Target, a PaaI family thioesterase from Oceanidesulfovibrio: MVSSDYLNALLRGDLHVNRLFAFLGVEVVVLEPEECVLGLVIRPELLQGAGIMPGGIAATLLDEAMAHVVLAGMQNSQSTATVELSVRFLAPVAESEHVTARARPLKRGKRVVTVEAELLKDDGTIAAKGMASFLVT

Starting binder, a nanobody numbered sequentially along its chain: QVQLQESGGGLVQPGGSLRLSCIASGRTISDLSTGWFRQVPGKERTFVSGIFGPGGLIYYVNSVKGRFTISRDRAKNTVYLQMNSLKPEDTAVYYCAARIFGGVEMYWGQGTQVTVSS

Co-folded model of the target and the binder:
Amino acid sequence: MVSSDYLNALLRGDLHVNRLFAFLGVEVVVLEPEECVLGLVIRPELLQGAGIMPGGIAATLLDEAMAHVVLAGMQNSQSTATVELSVRFLAPVAESEHVTARARPLKRGKRVVTVEAELLKDDGTIAAKGMASFLVT
Amino acid sequence: QVQLQESGGGLVQPGGSLRLSCIASGRTISDLSTGWFRQVPGKERTFVSGIFGPGGLIYYVNSVKGRFTISRDRAKNTVYLQMNSLKPEDTAVYYCAARIFGGVEMYWGQGTQVTVSS
């Protein structure tokens, strides 16, 4: 269950309300019904064996950005779950690089919200693109 | 581990300008994401603007875009918020905030009052 208290805590920078965000060190930059932007600096602990960010971390950040744009447009009594997630990986992300996942809704249906997102490096390179569908109940 | 001290607040007429300063100590701002939040009495703090990541990516909330400019001076370890075309709804306590890259904890200043009144 998601509440406005949870979203407000994230907006104040309190990551302890989301253990995954706290574990990763996520920066909550924008959290609105029309847009969510999450930032991340790639620490050594987040690298795979070849020294780049794993696709799974990229997908996680994209999924979380898309989920939170859905949450920002929901009523307090509603909940949501990812139904489908697809990601295309376009460029590697190296240690110490900063990325942002920027998500926006494509369509807010009554029960299903379709969302897209991009993972961007600071120089504007698109490292990945994602789309997802969320069930709202 | 990081200490932040704001200055530059005050009383200003609508349409006026103020420049807020935030001096950081304990850590170089080159290792920090930094920003400004504001709080109106009885409401929660809300994000205004920030500089994120080693590449210095800058974001503004829509209500201040085009009027406020965030910047930093690494030599003085200081973050600035230039506030132009001020409106009564900009009246708030403004807080400087910082987070070490990849960290969890937010460090906060004590706040500086900005009042926009005719």

The site ran from a helical patch on the target (Arg12, Leu15, His16, Ala22) across strands bearing Glu27, Val29, Val41 and His98 to a loop at Asp122. The binder's framework met Arg12, its CDR1 and CDR2 lay against the strands, and its CDR3 reached from Val41 to the helices. All structures and changes in binding described here were computed, not measured. Each variant was compared with its parent, the best design up to that point.

For isoleucine 29 to leucine with glycine 103 to serine, the model returned impaired binding. Binder residue 29, in CDR1, made no lasting contact in either form, and residue 103, in CDR3, only grazed the target's Leu15 and Gly25 before and after. The contacts did not explain the decline.

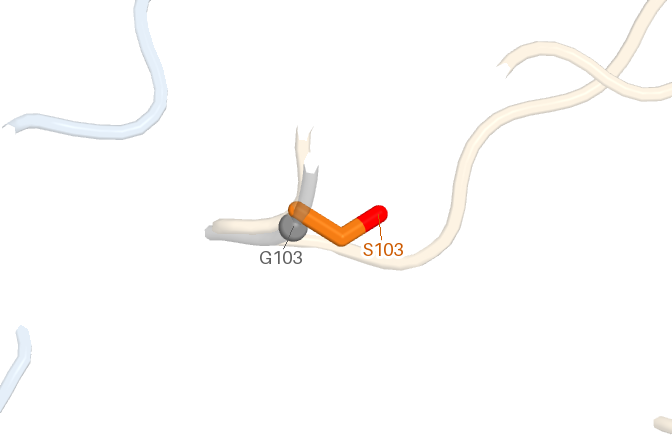
Glycine 103 to serine, with the old residue gray and the new orange; target residues, blue in these close-ups, are too distant to appear here. The close-ups each come from a single predicted structure, whose polar contacts are dashed; the description keeps to bonds found in a majority of the models.

By the model's reckoning, the variant with arginine 99 to glutamine and glycine 103 to serine was a stronger binder, and it became the parent. In CDR3, Arg99 had hydrogen-bonded to the target's Gly13 backbone and rested on Leu15. Gln99 instead bonded to the Val26 backbone and lay against Glu27, while Ser103 remained peripheral. The binder's Val104 added contacts with Phe21 and Gly25, and its Arg45 bonded to the Arg12 backbone, although Gly55 lost its backbone bond to Asp122. The shorter, neutral amide may have let CDR3 settle closer.

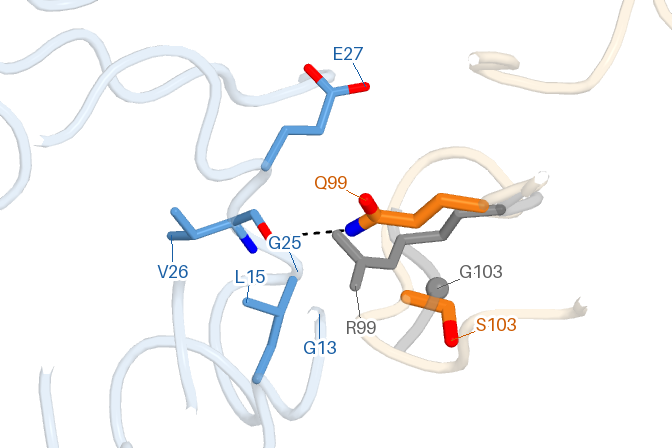
Arginine 99 to glutamine and glycine 103 to serine, with target Gly13, Leu15, Gly25, Val26 and Glu27.

With phenylalanine 52 to tyrosine and glutamate 105 to histidine, the binder was predicted to hold the target far less avidly, and no reliable pose emerged. Phe52, in CDR2, had covered the target's Glu27 and Val29, and Glu105, in CDR3, had hydrogen-bonded to His16. An added hydroxyl might have crowded the strand, or histidine might have been a poor partner for His16.

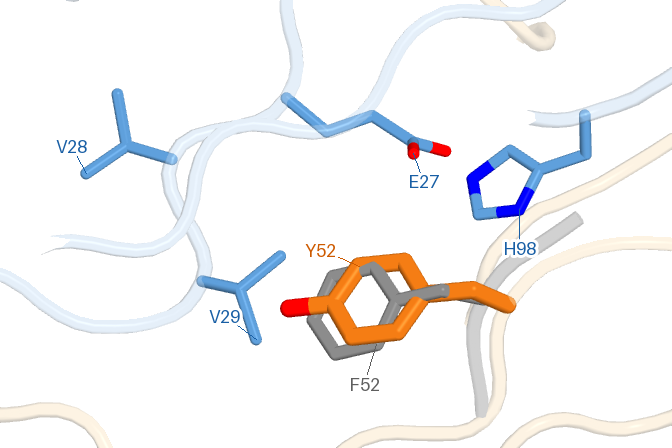
Phenylalanine 52 to tyrosine, laid onto the parent's pose near target Glu27, Val28, Val29 and His98.

Model output for glycine 55 to aspartate with serine 103 to isoleucine showed severely impaired binding. Gly55, in CDR2, had skimmed the target's Asp122, and aspartate put a second negative charge beside it, making repulsion a plausible cause. Ile103 only brushed Gly25, as serine had, while the binder's Val104 lost contact with Phe21.

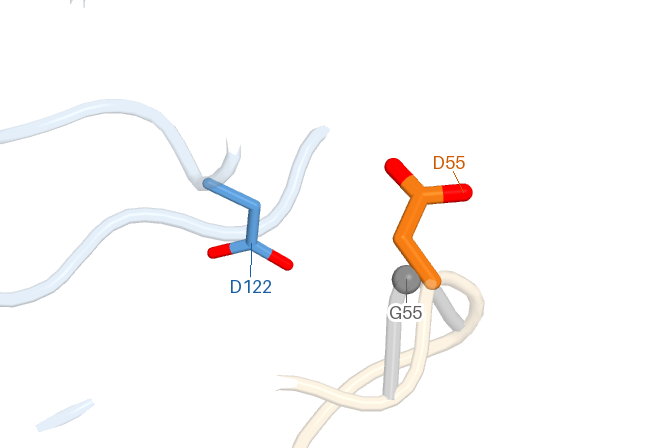
Glycine 55 to aspartate, beside target Asp122.

The variant with glycine 55 to glutamate and glycine 56 to arginine was reckoned by the model a weaker binder than the parent. Glu55 pressed against the target's Asp122, again pairing acids, while residue 56 stayed clear of the target. The binder's Trp108 also left Arg12. Besides the charge, replacing these glycines may have strained the CDR2 turn.

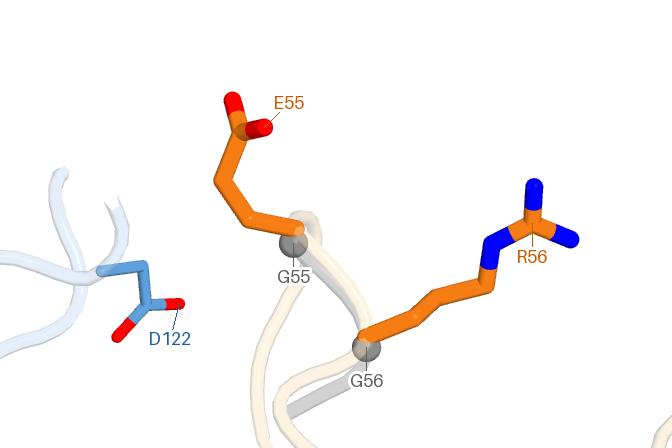
Glycine 55 to glutamate and glycine 56 to arginine, with target Asp122.

With leucine 57 to threonine and valine 104 to isoleucine, the binder was expected to attach less avidly. Leu57 had only skirted the target's His98, Thr100 and Asp122, whereas Thr57 hydrogen-bonded to Asp122. The binder also gained backbone bonds from Gly55 to Asp122 and from Gly102 to Arg43. However, Ile104 lost the Phe21 contact that valine had made, and Met106 left Gly13. The larger side chain perhaps fitted the helical patch less well, and the extra hydrogen bonds brought no net gain.

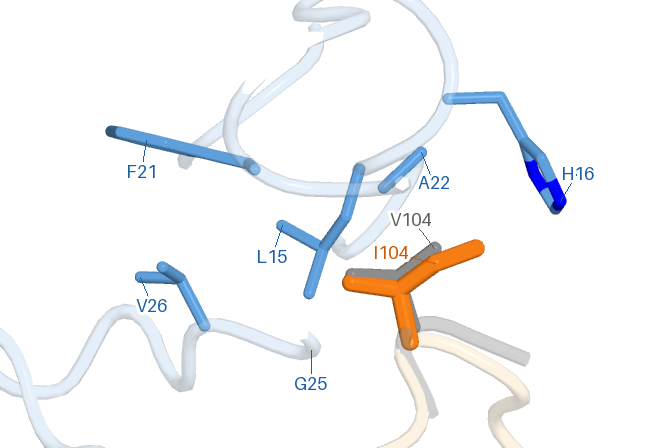
Valine 104 to isoleucine, among target Leu15, His16, Phe21, Ala22, Gly25 and Val26.

For phenylalanine 101 to tyrosine with glycine 102 to phenylalanine, the model gave greatly impaired binding and no dependable pose. In the parent's CDR3, Phe101 had rested on the target's Val41, and Gly102 had passed close to Leu24, Gly25 and Arg43. There may have been no room for a ring at 102, though the new hydroxyl at 101 could also have contributed.

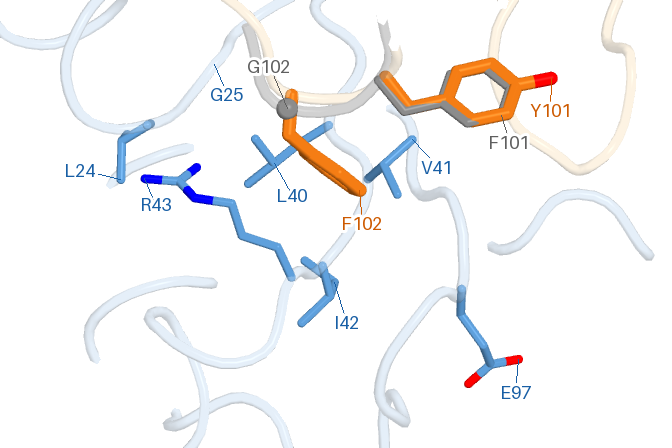
Phenylalanine 101 to tyrosine and glycine 102 to phenylalanine, laid onto the parent's pose near target Leu24, Gly25, Val41 and Arg43.

As modelled, the variant with phenylalanine 52 to serine and phenylalanine 101 to leucine was a much weaker binder, and its placement was uncertain. It gave up the rings that had covered the target's Glu27, Val29 and Val41. Serine in particular could offer little of the lost nonpolar surface.

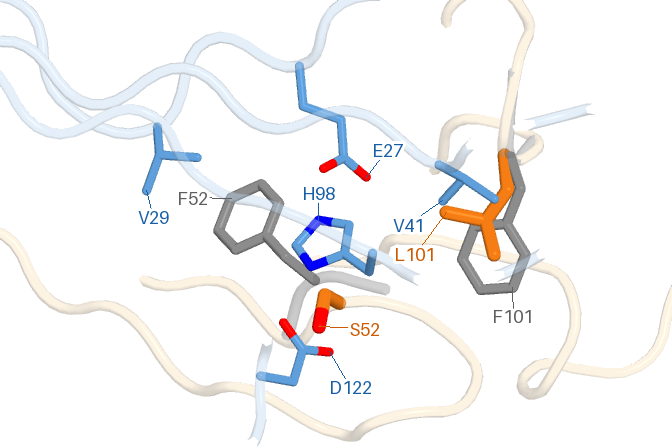
Phenylalanine 52 to serine and phenylalanine 101 to leucine, laid onto the parent's pose near target Glu27, Val29 and Val41.

With isoleucine 29 to leucine and serine 30 to aspartate, the binder was predicted to hold the target about as before. Neither CDR1 position engaged the target in either form, which fitted the neutral result, although the binder's Glu44 lost a contact with Asn8. The parent was retained.

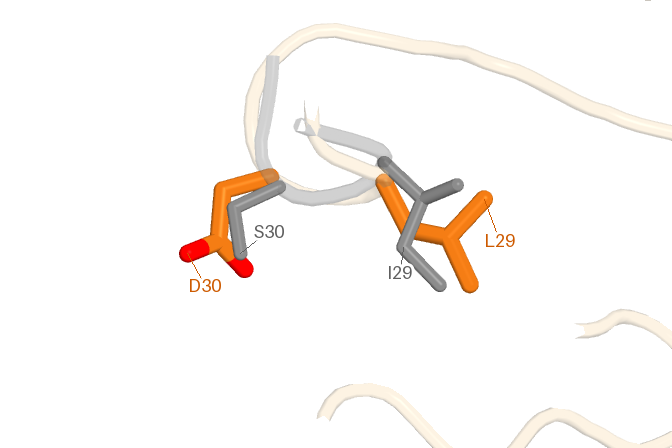
Isoleucine 29 to leucine and serine 30 to aspartate, with no target residue near enough to draw.

Model output for leucine 57 to lysine with isoleucine 100 to proline showed improved binding, and both changes were carried forward. Lys57 stayed at the rim, just reaching the target's Thr100 and Asp122, and binder residue 100 had no lasting contact before or after. Contacts with Val30, Gly13 and Arg12 were actually lost, so contacts did not account for the gain. A positive charge near Asp122 may have helped, or proline may have stiffened CDR3 in a useful shape.

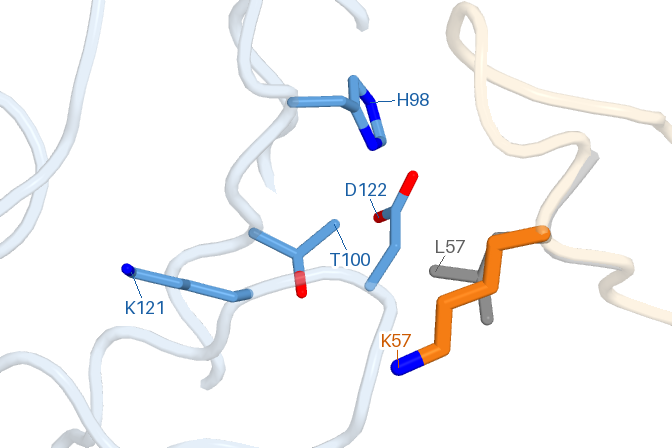
Leucine 57 to lysine, near target His98, Thr100, Lys121 and Asp122.

By the model's estimate, the variant with serine 33 to proline and glutamine 99 to glycine was a far weaker binder, with no trustworthy pose. Ser33, in CDR1, had hydrogen-bonded to the target's Glu27, and Gln99 had lain against the same residue while bonding to the Val26 backbone. Neither replacement had a side chain able to donate a hydrogen bond, which probably undid this polar anchor.

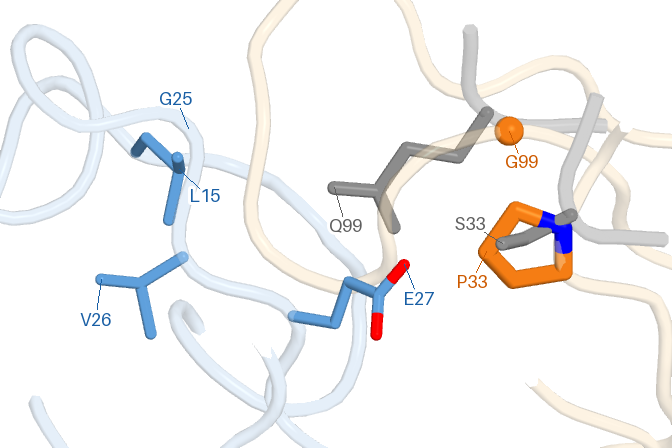
Serine 33 to proline and glutamine 99 to glycine, laid onto the parent's pose near target Leu15, Gly25, Val26 and Glu27.

With phenylalanine 101 to leucine and valine 104 to alanine, the binder was expected to hold on less tightly. Leu101 still met the target's Val41. Ala104 kept Leu15, His16 and Ala22 but no longer reached Phe21 or Gly25, while the binder's Met106 picked up Leu15. Shrinking both side chains presumably buried less nonpolar surface.

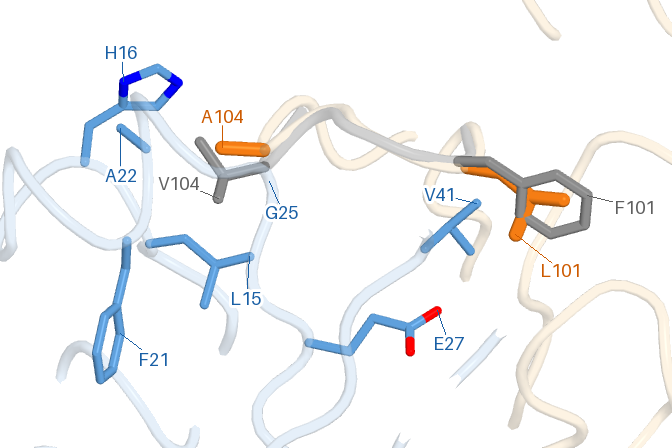
Phenylalanine 101 to leucine and valine 104 to alanine, with target Leu15, His16, Phe21, Ala22, Gly25 and Val41.

For serine 103 to arginine with valine 104 to alanine, the model returned essentially unaltered binding, and the parent stayed. Arg103 approached the target's like-charged Arg43, Ala104 kept only Leu15 and Ala22, and the binder's Glu105 lost its bond to His16. New contacts from the binder's Glu44, Phe47 and Met106 to Arg12, Val29 and Gly13, respectively, may have compensated. Alanine was thus tolerable here, hinting that Leu101 had contributed to the previous decline.

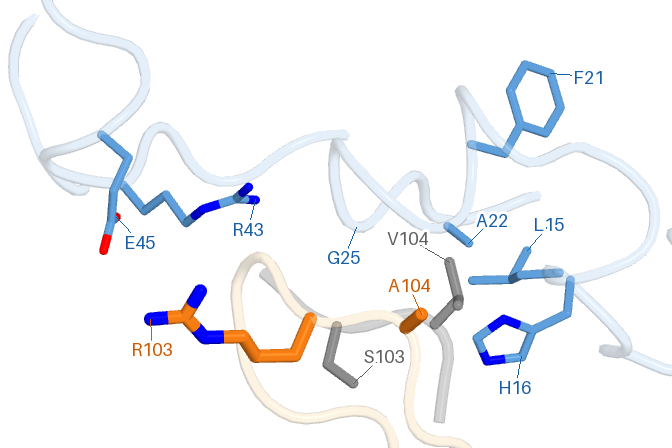
Serine 103 to arginine and valine 104 to alanine, with target Leu15, His16, Phe21, Ala22, Gly25 and Arg43.

The variant with tyrosine 59 to leucine and glutamate 105 to lysine was a weaker binder by the model's reckoning. Tyr59, in CDR2, had spanned the target's Val29 and Val37 and hydrogen-bonded to Thr100, but leucine kept only Val29. Lys105 lost glutamate's hold on His16. Either loss could have mattered, and new contacts with Arg12, Val29 and His98 did not make up the difference.

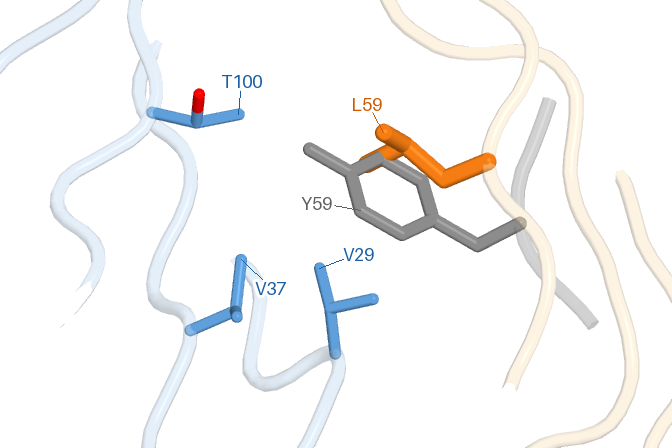
Tyrosine 59 to leucine, with target Val29, Val37 and Thr100.

With isoleucine 58 to proline and glutamate 105 to aspartate, the binder was predicted to hold the target more avidly, and both changes were kept. Asp105 preserved the hydrogen bond to the target's His16, though not glutamate's packing against it. Binder residue 58 made no lasting contact in either form. The shorter acid or a stiffer CDR2 may have reduced the cost of ordering on binding, but the contacts alone did not explain the gain.

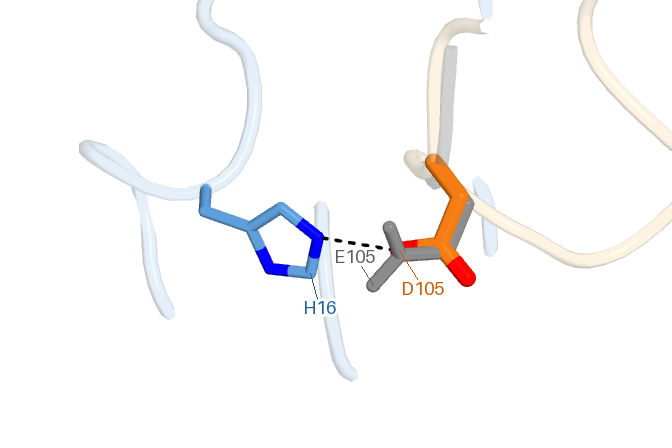
Glutamate 105 to aspartate, beside target His16.

That variant was the best overall, with a confidently modelled interface and far better predicted binding than the start. It carried Lys57, Pro58, Gln99, Pro100, Ser103 and Asp105.

Final binder: QVQLQESGGGLVQPGGSLRLSCIASGRTISDLSTGWFRQVPGKERTFVSGIFGPGGKPYYVNSVKGRFTISRDRAKNTVYLQMNSLKPEDTAVYYCAAQPFGSVDMYWGQGTQVTVSS

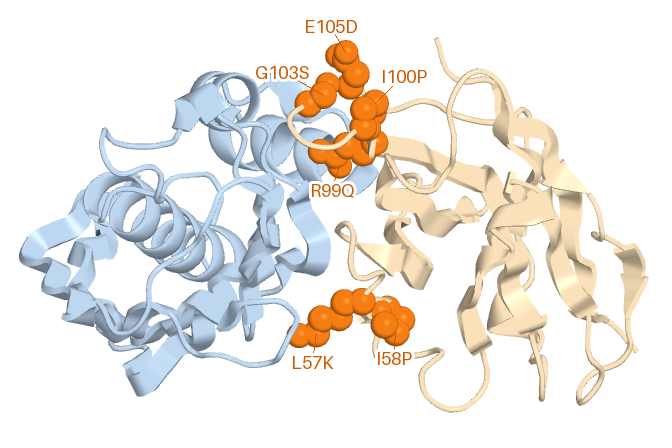
The final complex, with the target pale blue, the binder pale orange and side chains that differ from the start as orange spheres.

Because the changes came in pairs, preferences at single positions remained inferences. The predictions favored aromatic cover for the target's strands, with the binder's Phe52 and Tyr59 over Val29 and Phe101 on Val41. They favored neutral hydrogen-bond donors, Ser33 and Gln99, at the target's Glu27 and Val26 backbone. The helical patch suited a compact nonpolar residue at binder position 104, with valine reaching the most of it, and an acid at 105 facing His16. Framework residues Phe37, Glu44 and Arg45 held the target's Arg12, while Lys57 near Asp122 and prolines at 58 and 100 accompanied predicted gains. The predictions disfavored variants that put an acid at binder position 55 beside Asp122, added bulk at 102, replaced the acid at 105 with histidine or lysine, stripped the donors from 33 and 99, or altered the aromatic residues at 52, 59 or 101.